# A nanobody against the S1 domain of SPT6

The target is the S1 motif domain of Drosophila SPT6, a transcription elongation factor.

Target sequence: WNHFDANACPGQPSGVRVRLENGLPGFIHIKNLSDRQVRNPEERVRVSQMIHVRIIKIDIDRFSVECSSR

Starting nanobody: QVKLEESGGGSVQTGGSLRLTCAASGRTSSISAMGWFRQAPGKEREFVSGIDWSGGSTGYADSVKGRFTISRDNAKNTVDLQMNSLKPEDTAIYYCAAFVVYYSSSGSRVPLYWGQGTQVTVSS

Predicted complex (target, then binder):
Amino acid sequence: WNHFDANACPGQPSGVRVRLENGLPGFIHIKNLSDRQVRNPEERVRVSQMIHVRIIKIDIDRFSVECSSR
Amino acid sequence: QVKLEESGGGSVQTGGSLRLTCAASGRTSSISAMGWFRQAPGKEREFVSGIDWSGGSTGYADSVKGRFTISRDNAKNTVDLQMNSLKPEDTAIYYCAAFVVYYSSSGSRVPLYWGQGTQVTVSS
Repeated sequence: WNHFDANACPGQPSGVRVRLENGLPGFIHIKNLSDRQVRNPEERVRVSQMIHVRIIKIDIDRFSVECSSR
Repeated sequence: QVKLEESGGGSVQTGGSLRLTCAASGRTSSISAMGWFRQAPGKEREFVSGIDWSGGSTGYADSVKGRFTISRDNAKNTVDLQMNSLKPEDTAIYYCAAFVVYYSSSGSRVPLYWGQGTQVTVSS
């Protein structure tokens, strides 16, 4: 699973903030972290963990991308 | 593969206006979004405004809403930032940025390109 590499940042209940290798910010909504429903993003991802993500859409209000780690 | 060149920076007095232009060259047909960031001395680079290339949707930082307007010219591959009602706190180096998103499962990158920056100085 090799769409893009990103480092996890300190998270929030709705999902995980990530930083792609080139510095572009991203966000993984909690529903896009796993096939099973999770209540806390830290059940799946630790801070500074390298994770593989794919881009699902552009968030122009933040100049960022929404991602999935599925 | 994409090169960005800013122009239009300079000095103005509080309340004045400036128009920045970013010209993109190279493989510009693949650009997904373009935008502007700024960095004042001793501060982190911050988002100012962006435009989605396909749909034309625009975004603005709260600190510039109502004063700055981003627009694009598809024929010239340029993005402009019209800055009105300028304040000393708008003083910064302004950087143009662009990124390309490949939605293909074979892609592993979202290339991000930066311009050299252009100085904007607003005197009181």

The site is a largely hydrophobic strand surface. Target F63 meets nanobody F37, F47 and A97, target I60 meets D52 in CDR2, and CDR3 stretches across target L20, N22, L24, I55, I56, I58 and V65. Numbering is sequential along each chain, without an antibody scheme.

All structures and binding outcomes here are computed, with no measurements behind them. Each step modifies the template, meaning the best design so far.

## CDR3 and the hydrophobic strands

Step 1 combines G35A and V101W, and by the model's reckoning the variant binds more weakly than the template. G35 in CDR1 only grazes target F63, while V101 in CDR3 rests on target I55 and I58. The variant has no reliable pose. An indole may be too large for the valine's place, though the added methyl at 35 could also interfere.

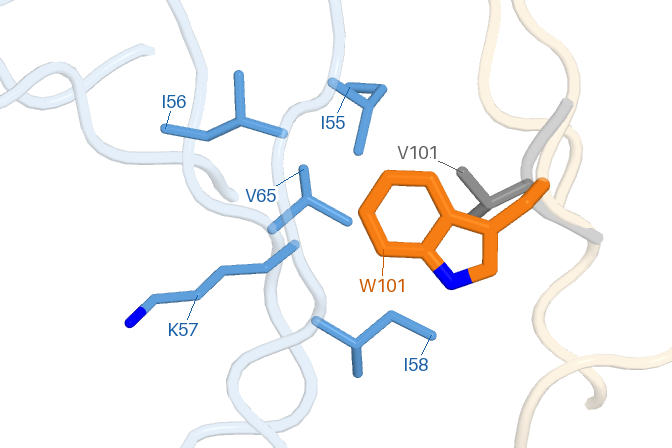
V101W laid onto the earlier pose near target I55, I58 and V65, with the old side chain gray, the new one orange and target residues blue. Each close-up shows one of several predicted models, with close polar atoms joined by dashes; the text follows the consensus of the predictions, so the two can differ.

Step 2 brings T58V, F99S and Y103W, and predicted binding is weaker than the template's. No dependable pose emerges. T58 in CDR2 is peripheral, and Y103 in CDR3 lies on target I55 and I56. I suspect F99S most, since a small hydroxyl replaces a ring covering target L24, I58, F63 and V65.

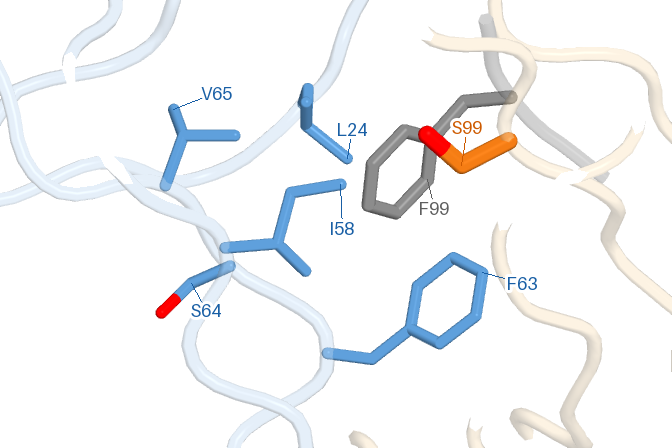
F99S with target L24, I58, F63 and V65.

In step 3, Y103W with L112I weakens the computed association. The template's L112, late in CDR3, sits against target N22 and L24, and isoleucine branches closer to the backbone, which may fit poorly. The pose is too uncertain to separate the two substitutions.

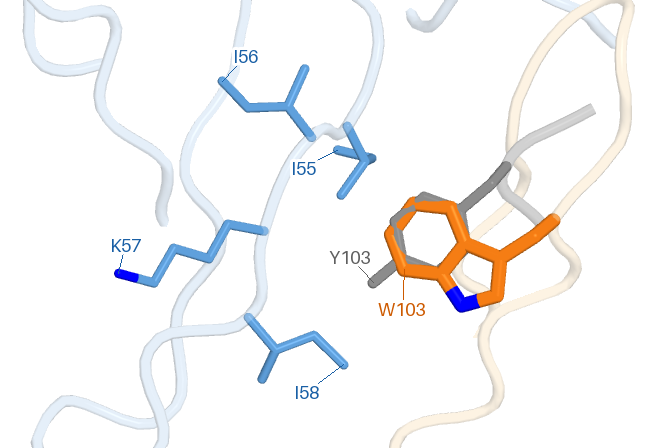
Y103W beside target I55, I56, K57 and I58.

Step 4 pairs A97V with Y103W, and the variant is expected to roughly keep the template's affinity. V97 meets target F63 as alanine does, while W103 retains target I55 and I56 and adds K57 and I58. Tryptophan can apparently fit here, which casts suspicion on its partners in steps 2 and 3, but the wider contact brings no net gain.

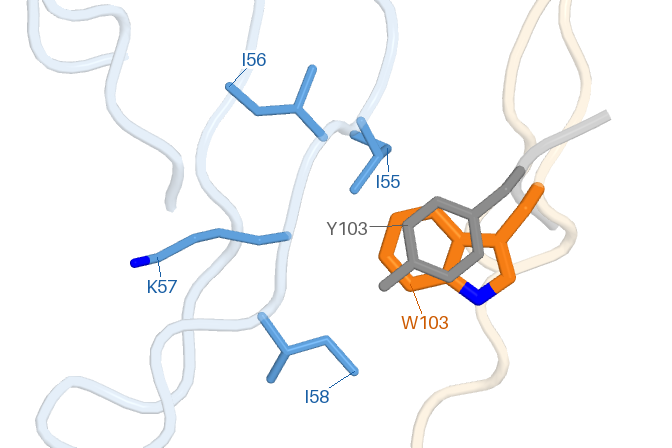
Y103W with target residues I55 through I58.

Step 5 makes S32A, F99I and V101I, and the predicted interface is far better than the template's. A32 in CDR1 still only brushes target I58. I99 keeps target L24, I58 and F63 but gives up V65, and I101 leaves target I55 and I58 for F4. Nanobody A33 gains target F63, Y103 moves from target I55 and I56 to N2 and F4, and V110 loses its backbone hydrogen bond to target N22.

The smaller side chain at 99 may let CDR3 resettle toward the target's N-terminus, though no substitution is isolated. All three carry forward in the new template.

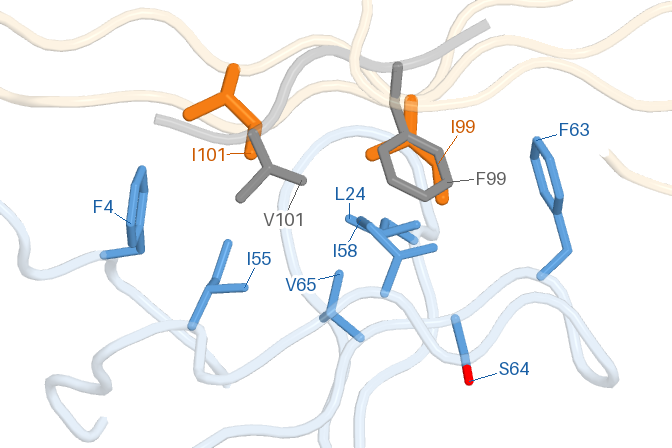
F99I and V101I among target F4, L24, I55, I58 and F63.

## CDR2 and the target's N-terminal edge

Step 6 tries G50F and S108W, and modelled affinity comes out far behind the template's. G50 in CDR2 skims target I60 and F63, while S108 in CDR3 touches target F4 and hydrogen-bonds to the backbone of W1. No convincing pose remains. Either large ring could crowd its surroundings, and tryptophan also removes the serine hydroxyl.

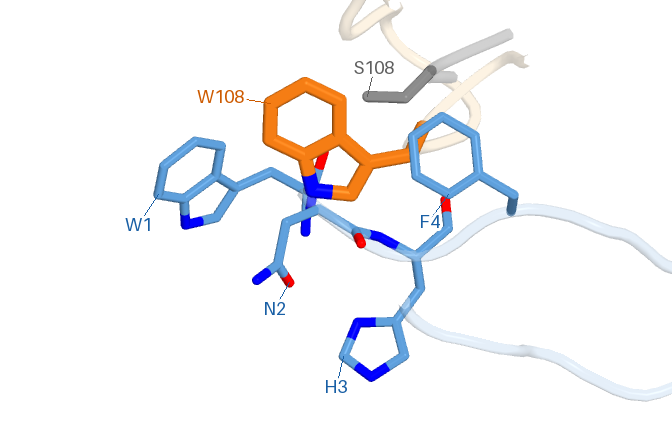
S108W laid onto the earlier pose beside target W1, N2, H3 and F4.

Step 7 introduces I99L, R109H and L112Y, which the model reckons a far weaker binder. L99 keeps the isoleucine's partners, but H109 in CDR3 loses the arginine's salt bridge to target E21. Y112 reaches target P25 and hydrogen-bonds to the F63 backbone, giving up backbone bonds to target E21 and N22. Nanobody I101, S108 and P111 also shed contacts, suggesting that the loop is displaced more widely.

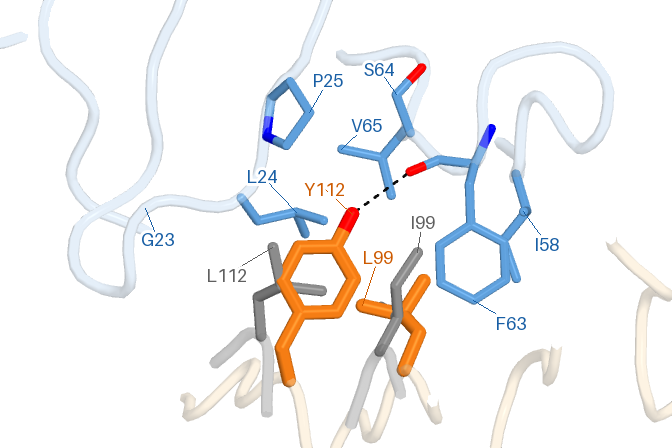
L112Y and I99L with target L24, P25, I58 and F63.

For I51L with Y102D, step 8, predicted binding is stronger than the template's. Both positions stay marginal, 51 in CDR2 near target I60 and 102 in CDR3 near target F4, so their own contacts do not explain the gain.

Elsewhere, nanobody D52 gains target I60, I101 gains I55, and Y103 hydrogen-bonds to the target's I55 backbone. S108 releases target W1 and F4, and R109 comes off E21. The effect may be indirect, through loop shape. This pair joins the template.

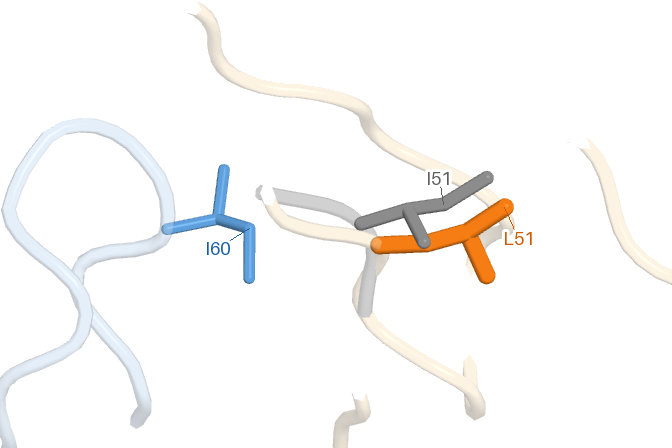
I51L next to target I60.

In step 9, L51K with R109V greatly weakens the computed association, leaving no trustworthy pose. The template's R109 now lies against target F4 and hydrogen-bonds to the H3 backbone, and valine lacks its reach and polar tip. Lysine at 51 may also disturb the nanobody by putting charge where leucine sits.

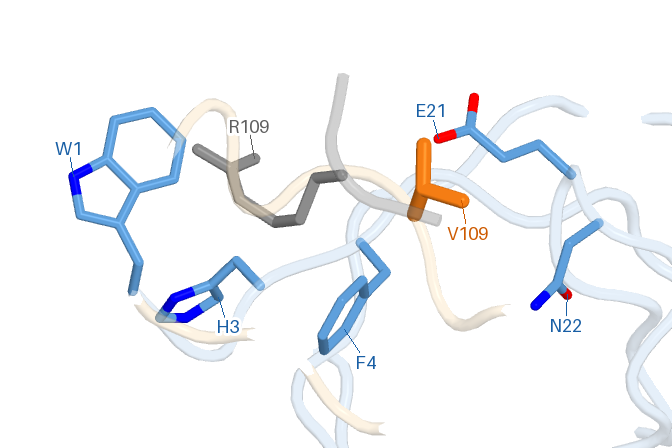
R109V with target H3, F4, E21 and N22.

## The turn around target N22

Step 10 makes A98S, P111A and L112V, all in CDR3, and the variant is expected to lose affinity. Position 98 stays at the fringe of target F63. P111 nestles among target F4, L20, E21 and L24, whereas alanine merely grazes N22. V112 keeps only target L24, losing G23 and the backbone bond to N22. Nanobody S108 and V110 pick up target F4, apparently too little to repay the lost packing.

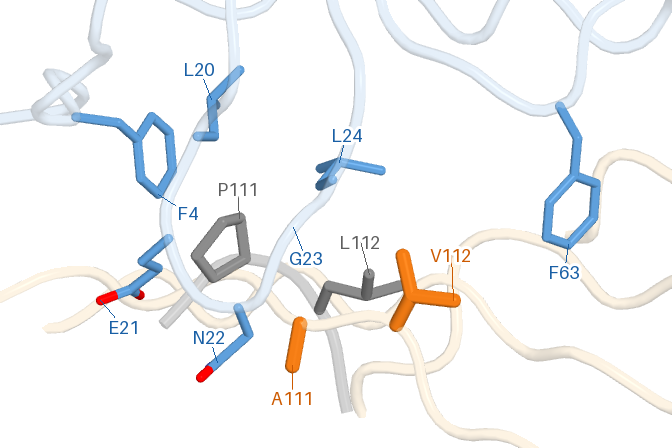
L112V and P111A with target F4, L20 through L24, and F63.

With G59V, R109K and V110W in step 11, the interface is predicted to be far worse, and its geometry is unresolved. G59 in CDR2 borders target I60 and D61, and V110 touches target N22, so added bulk could obstruct either spot. Lysine keeps the charge at 109 but lacks the flat guanidinium that may suit target F4.

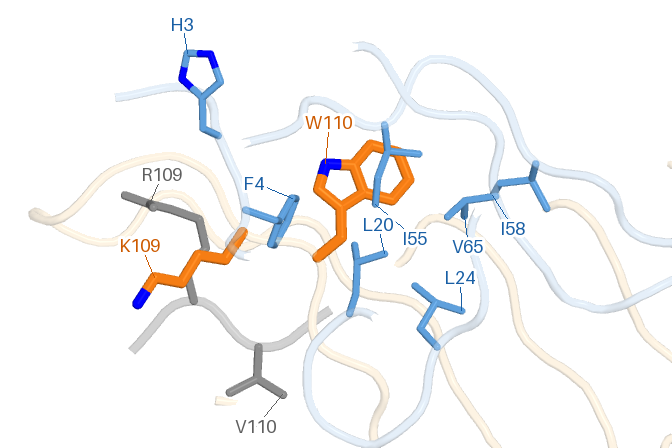
V110W and R109K laid onto the earlier pose near target H3, F4, L20 and L24.

Step 12 combines T58I, I99L and L112F, and computed affinity falls far behind, without a credible pose. Nanobody T58 is only lightly engaged with target I60 and D61. As in step 7, leucine at 99 accompanies a ring at 112, so either the altered branching over target I58 and F63 or the bulk against target N22 to L24 could be responsible.

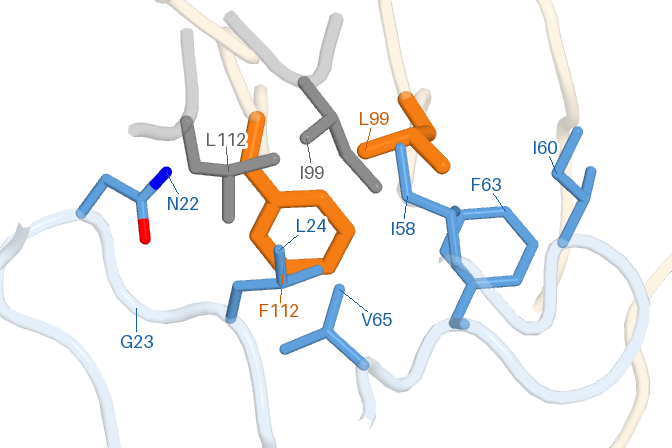
L112F and I99L with target N22, L24, I58 and F63.

Step 13, T58N with P111R, gives a far weaker binder by the model's reckoning. N58 stays as peripheral as threonine, while R111 abandons the proline's four partners and just brushes target N22. V110 moves onto target F4, L24 and I55, but Y103 and L112 lose their hydrogen bonds to target I55 and N22. A long, charged side chain seems ill suited to the proline's mostly nonpolar niche.

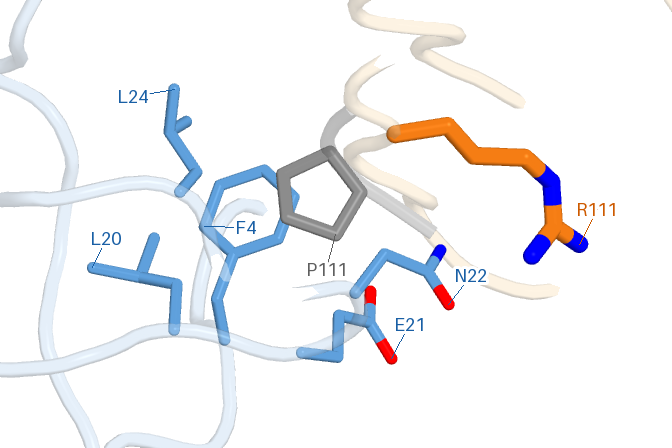
P111R with target F4, L20, E21, N22 and L24.

For R109Y, P111L and L112I in step 14, predicted binding is far weaker than the template's. These replace residues contacting target H3, F4 and L20 through L24, and the model cannot place the variant with confidence. Positions 111 and 112 stay hydrophobic, so shape and proline's rigidity may matter too, although R109Y confounds that reading.

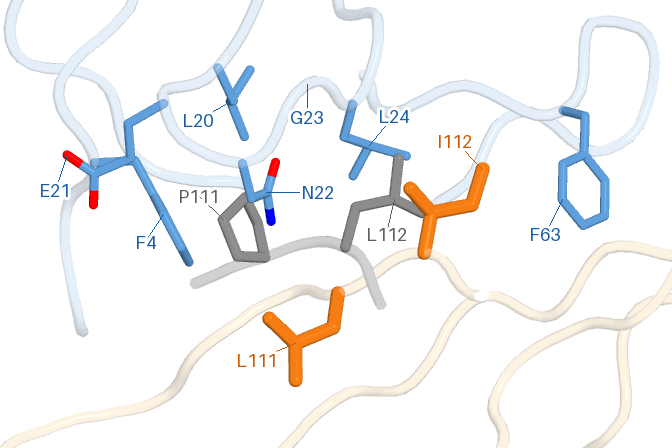
L112I and P111L with target F4, L20 through L24, and F63.

## CDR3 between target F4 and F63

In step 15, I99K with Y103H sharply weakens the modelled association, and no firm pose is found. Lysine would bring a charge among target L24, I58 and F63, probably at considerable cost. Histidine is shorter than Y103, which spans target N2, H3 and F4 and bonds to the I55 backbone.

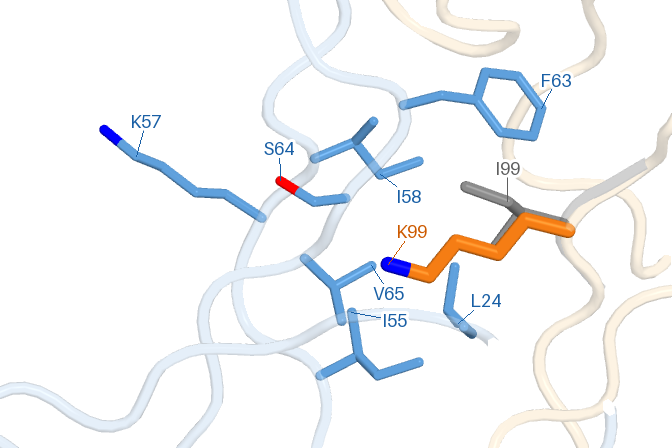
I99K laid onto the earlier pose near target L24, I58 and F63.

Step 16 makes V100L, Y103T and P111K, and the variant is expected to lose much affinity. L100 in CDR3 loses the valine's faint touch on target F4. T103 only skims target N2, and K111, like arginine before it, only skims N22. Nanobody S108 gains a hydrogen bond to target N2, but I99 loses target I58 and L112 its bond to N22. Two broad contacts vanish together, which plausibly explains the drop.

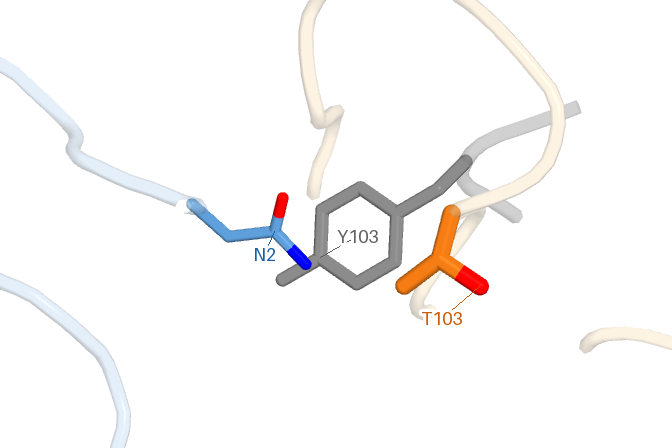
Y103T beside target N2, with the old binder laid onto the new pose.

With A32Y, Y103V and R109L in step 17, the predicted interface is far worse and the pose indeterminate. Valine and leucine cannot supply side-chain hydrogen bonds to the target's I55 and H3 backbones, and both alter the packing around target F4. Tyrosine at 32 also adds bulk near target I58.

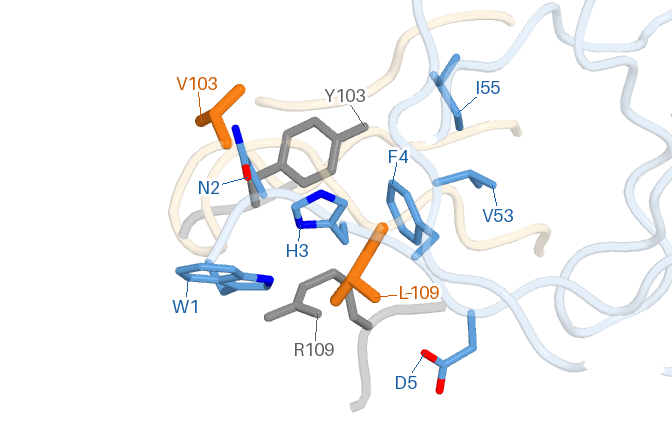
Y103V and R109L laid onto the earlier pose near target N2, H3, F4 and I55.

Step 18 brings A32K, L51V and L112G, and modelled affinity comes out far behind. K32 gains packing against target I58, and V51 stays marginal. G112 preserves the backbone bond to target N22 but loses the leucine's packing against N22, G23 and L24, while Y103 and P111 also lose contacts. That bond alone seems insufficient to seat the loop.

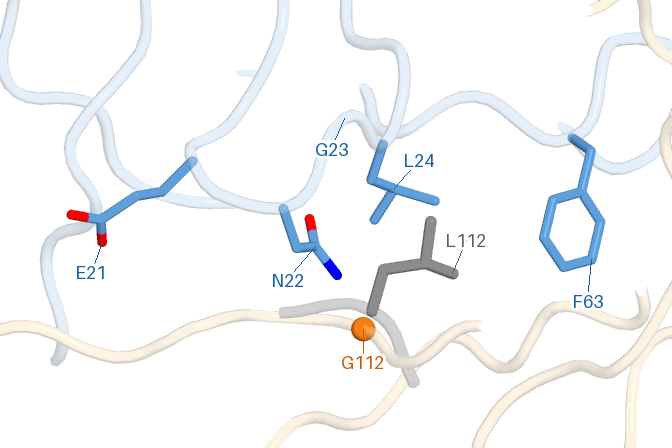
L112G with target E21 through L24 and F63.

## What this surface asks of a binder

The best design is the template from step 8, carrying S32A, I51L, F99I, V101I and Y102D. It is predicted to bind far better than the starting nanobody, with moderate confidence in the interface.

Final nanobody: QVKLEESGGGSVQTGGSLRLTCAASGRTSSIAAMGWFRQAPGKEREFVSGLDWSGGSTGYADSVKGRFTISRDNAKNTVDLQMNSLKPEDTAIYYCAAIVIDYSSSGSRVPLYWGQGTQVTVSS

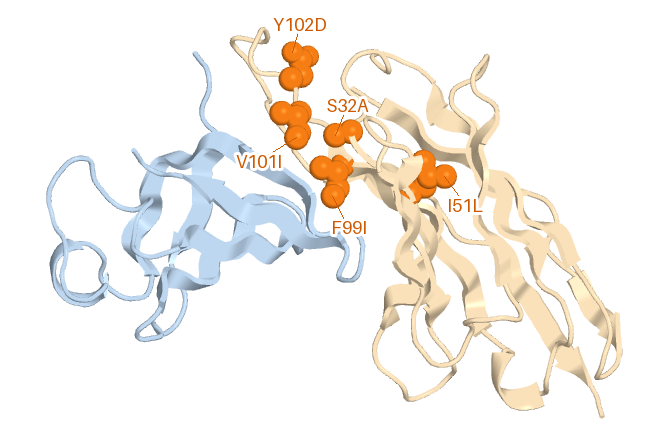
The final complex, with the target pale blue, the nanobody pale orange and side chains that differ from the start as orange spheres.

The predictions favor a nonpolar enclosure for target F63, built from nanobody A33, F37, F47, A97 and I99. They favor moderately sized hydrophobic residues along the strands, with I99 also covering target L24 and I58, and I101 meeting I55.

Around target F4 they favor long side chains that both pack and hydrogen-bond: Y103 to the target's I55 backbone and R109 to its H3 backbone. At the turn they favor compact P111 among target F4, L20, E21 and L24, followed by L112, which covers target N22 to L24 and makes a backbone bond to N22.

They disfavor polar or charged residues at nanobody 99, shorter ones at 103, and every replacement tried at 109, 111 and 112. Added bulk at the glycines bordering the site, 35, 50 and 59, also appears only in variants predicted to be weaker. Because substitutions always came in groups, these preferences are inferences, most persuasive where a position recurs with different partners.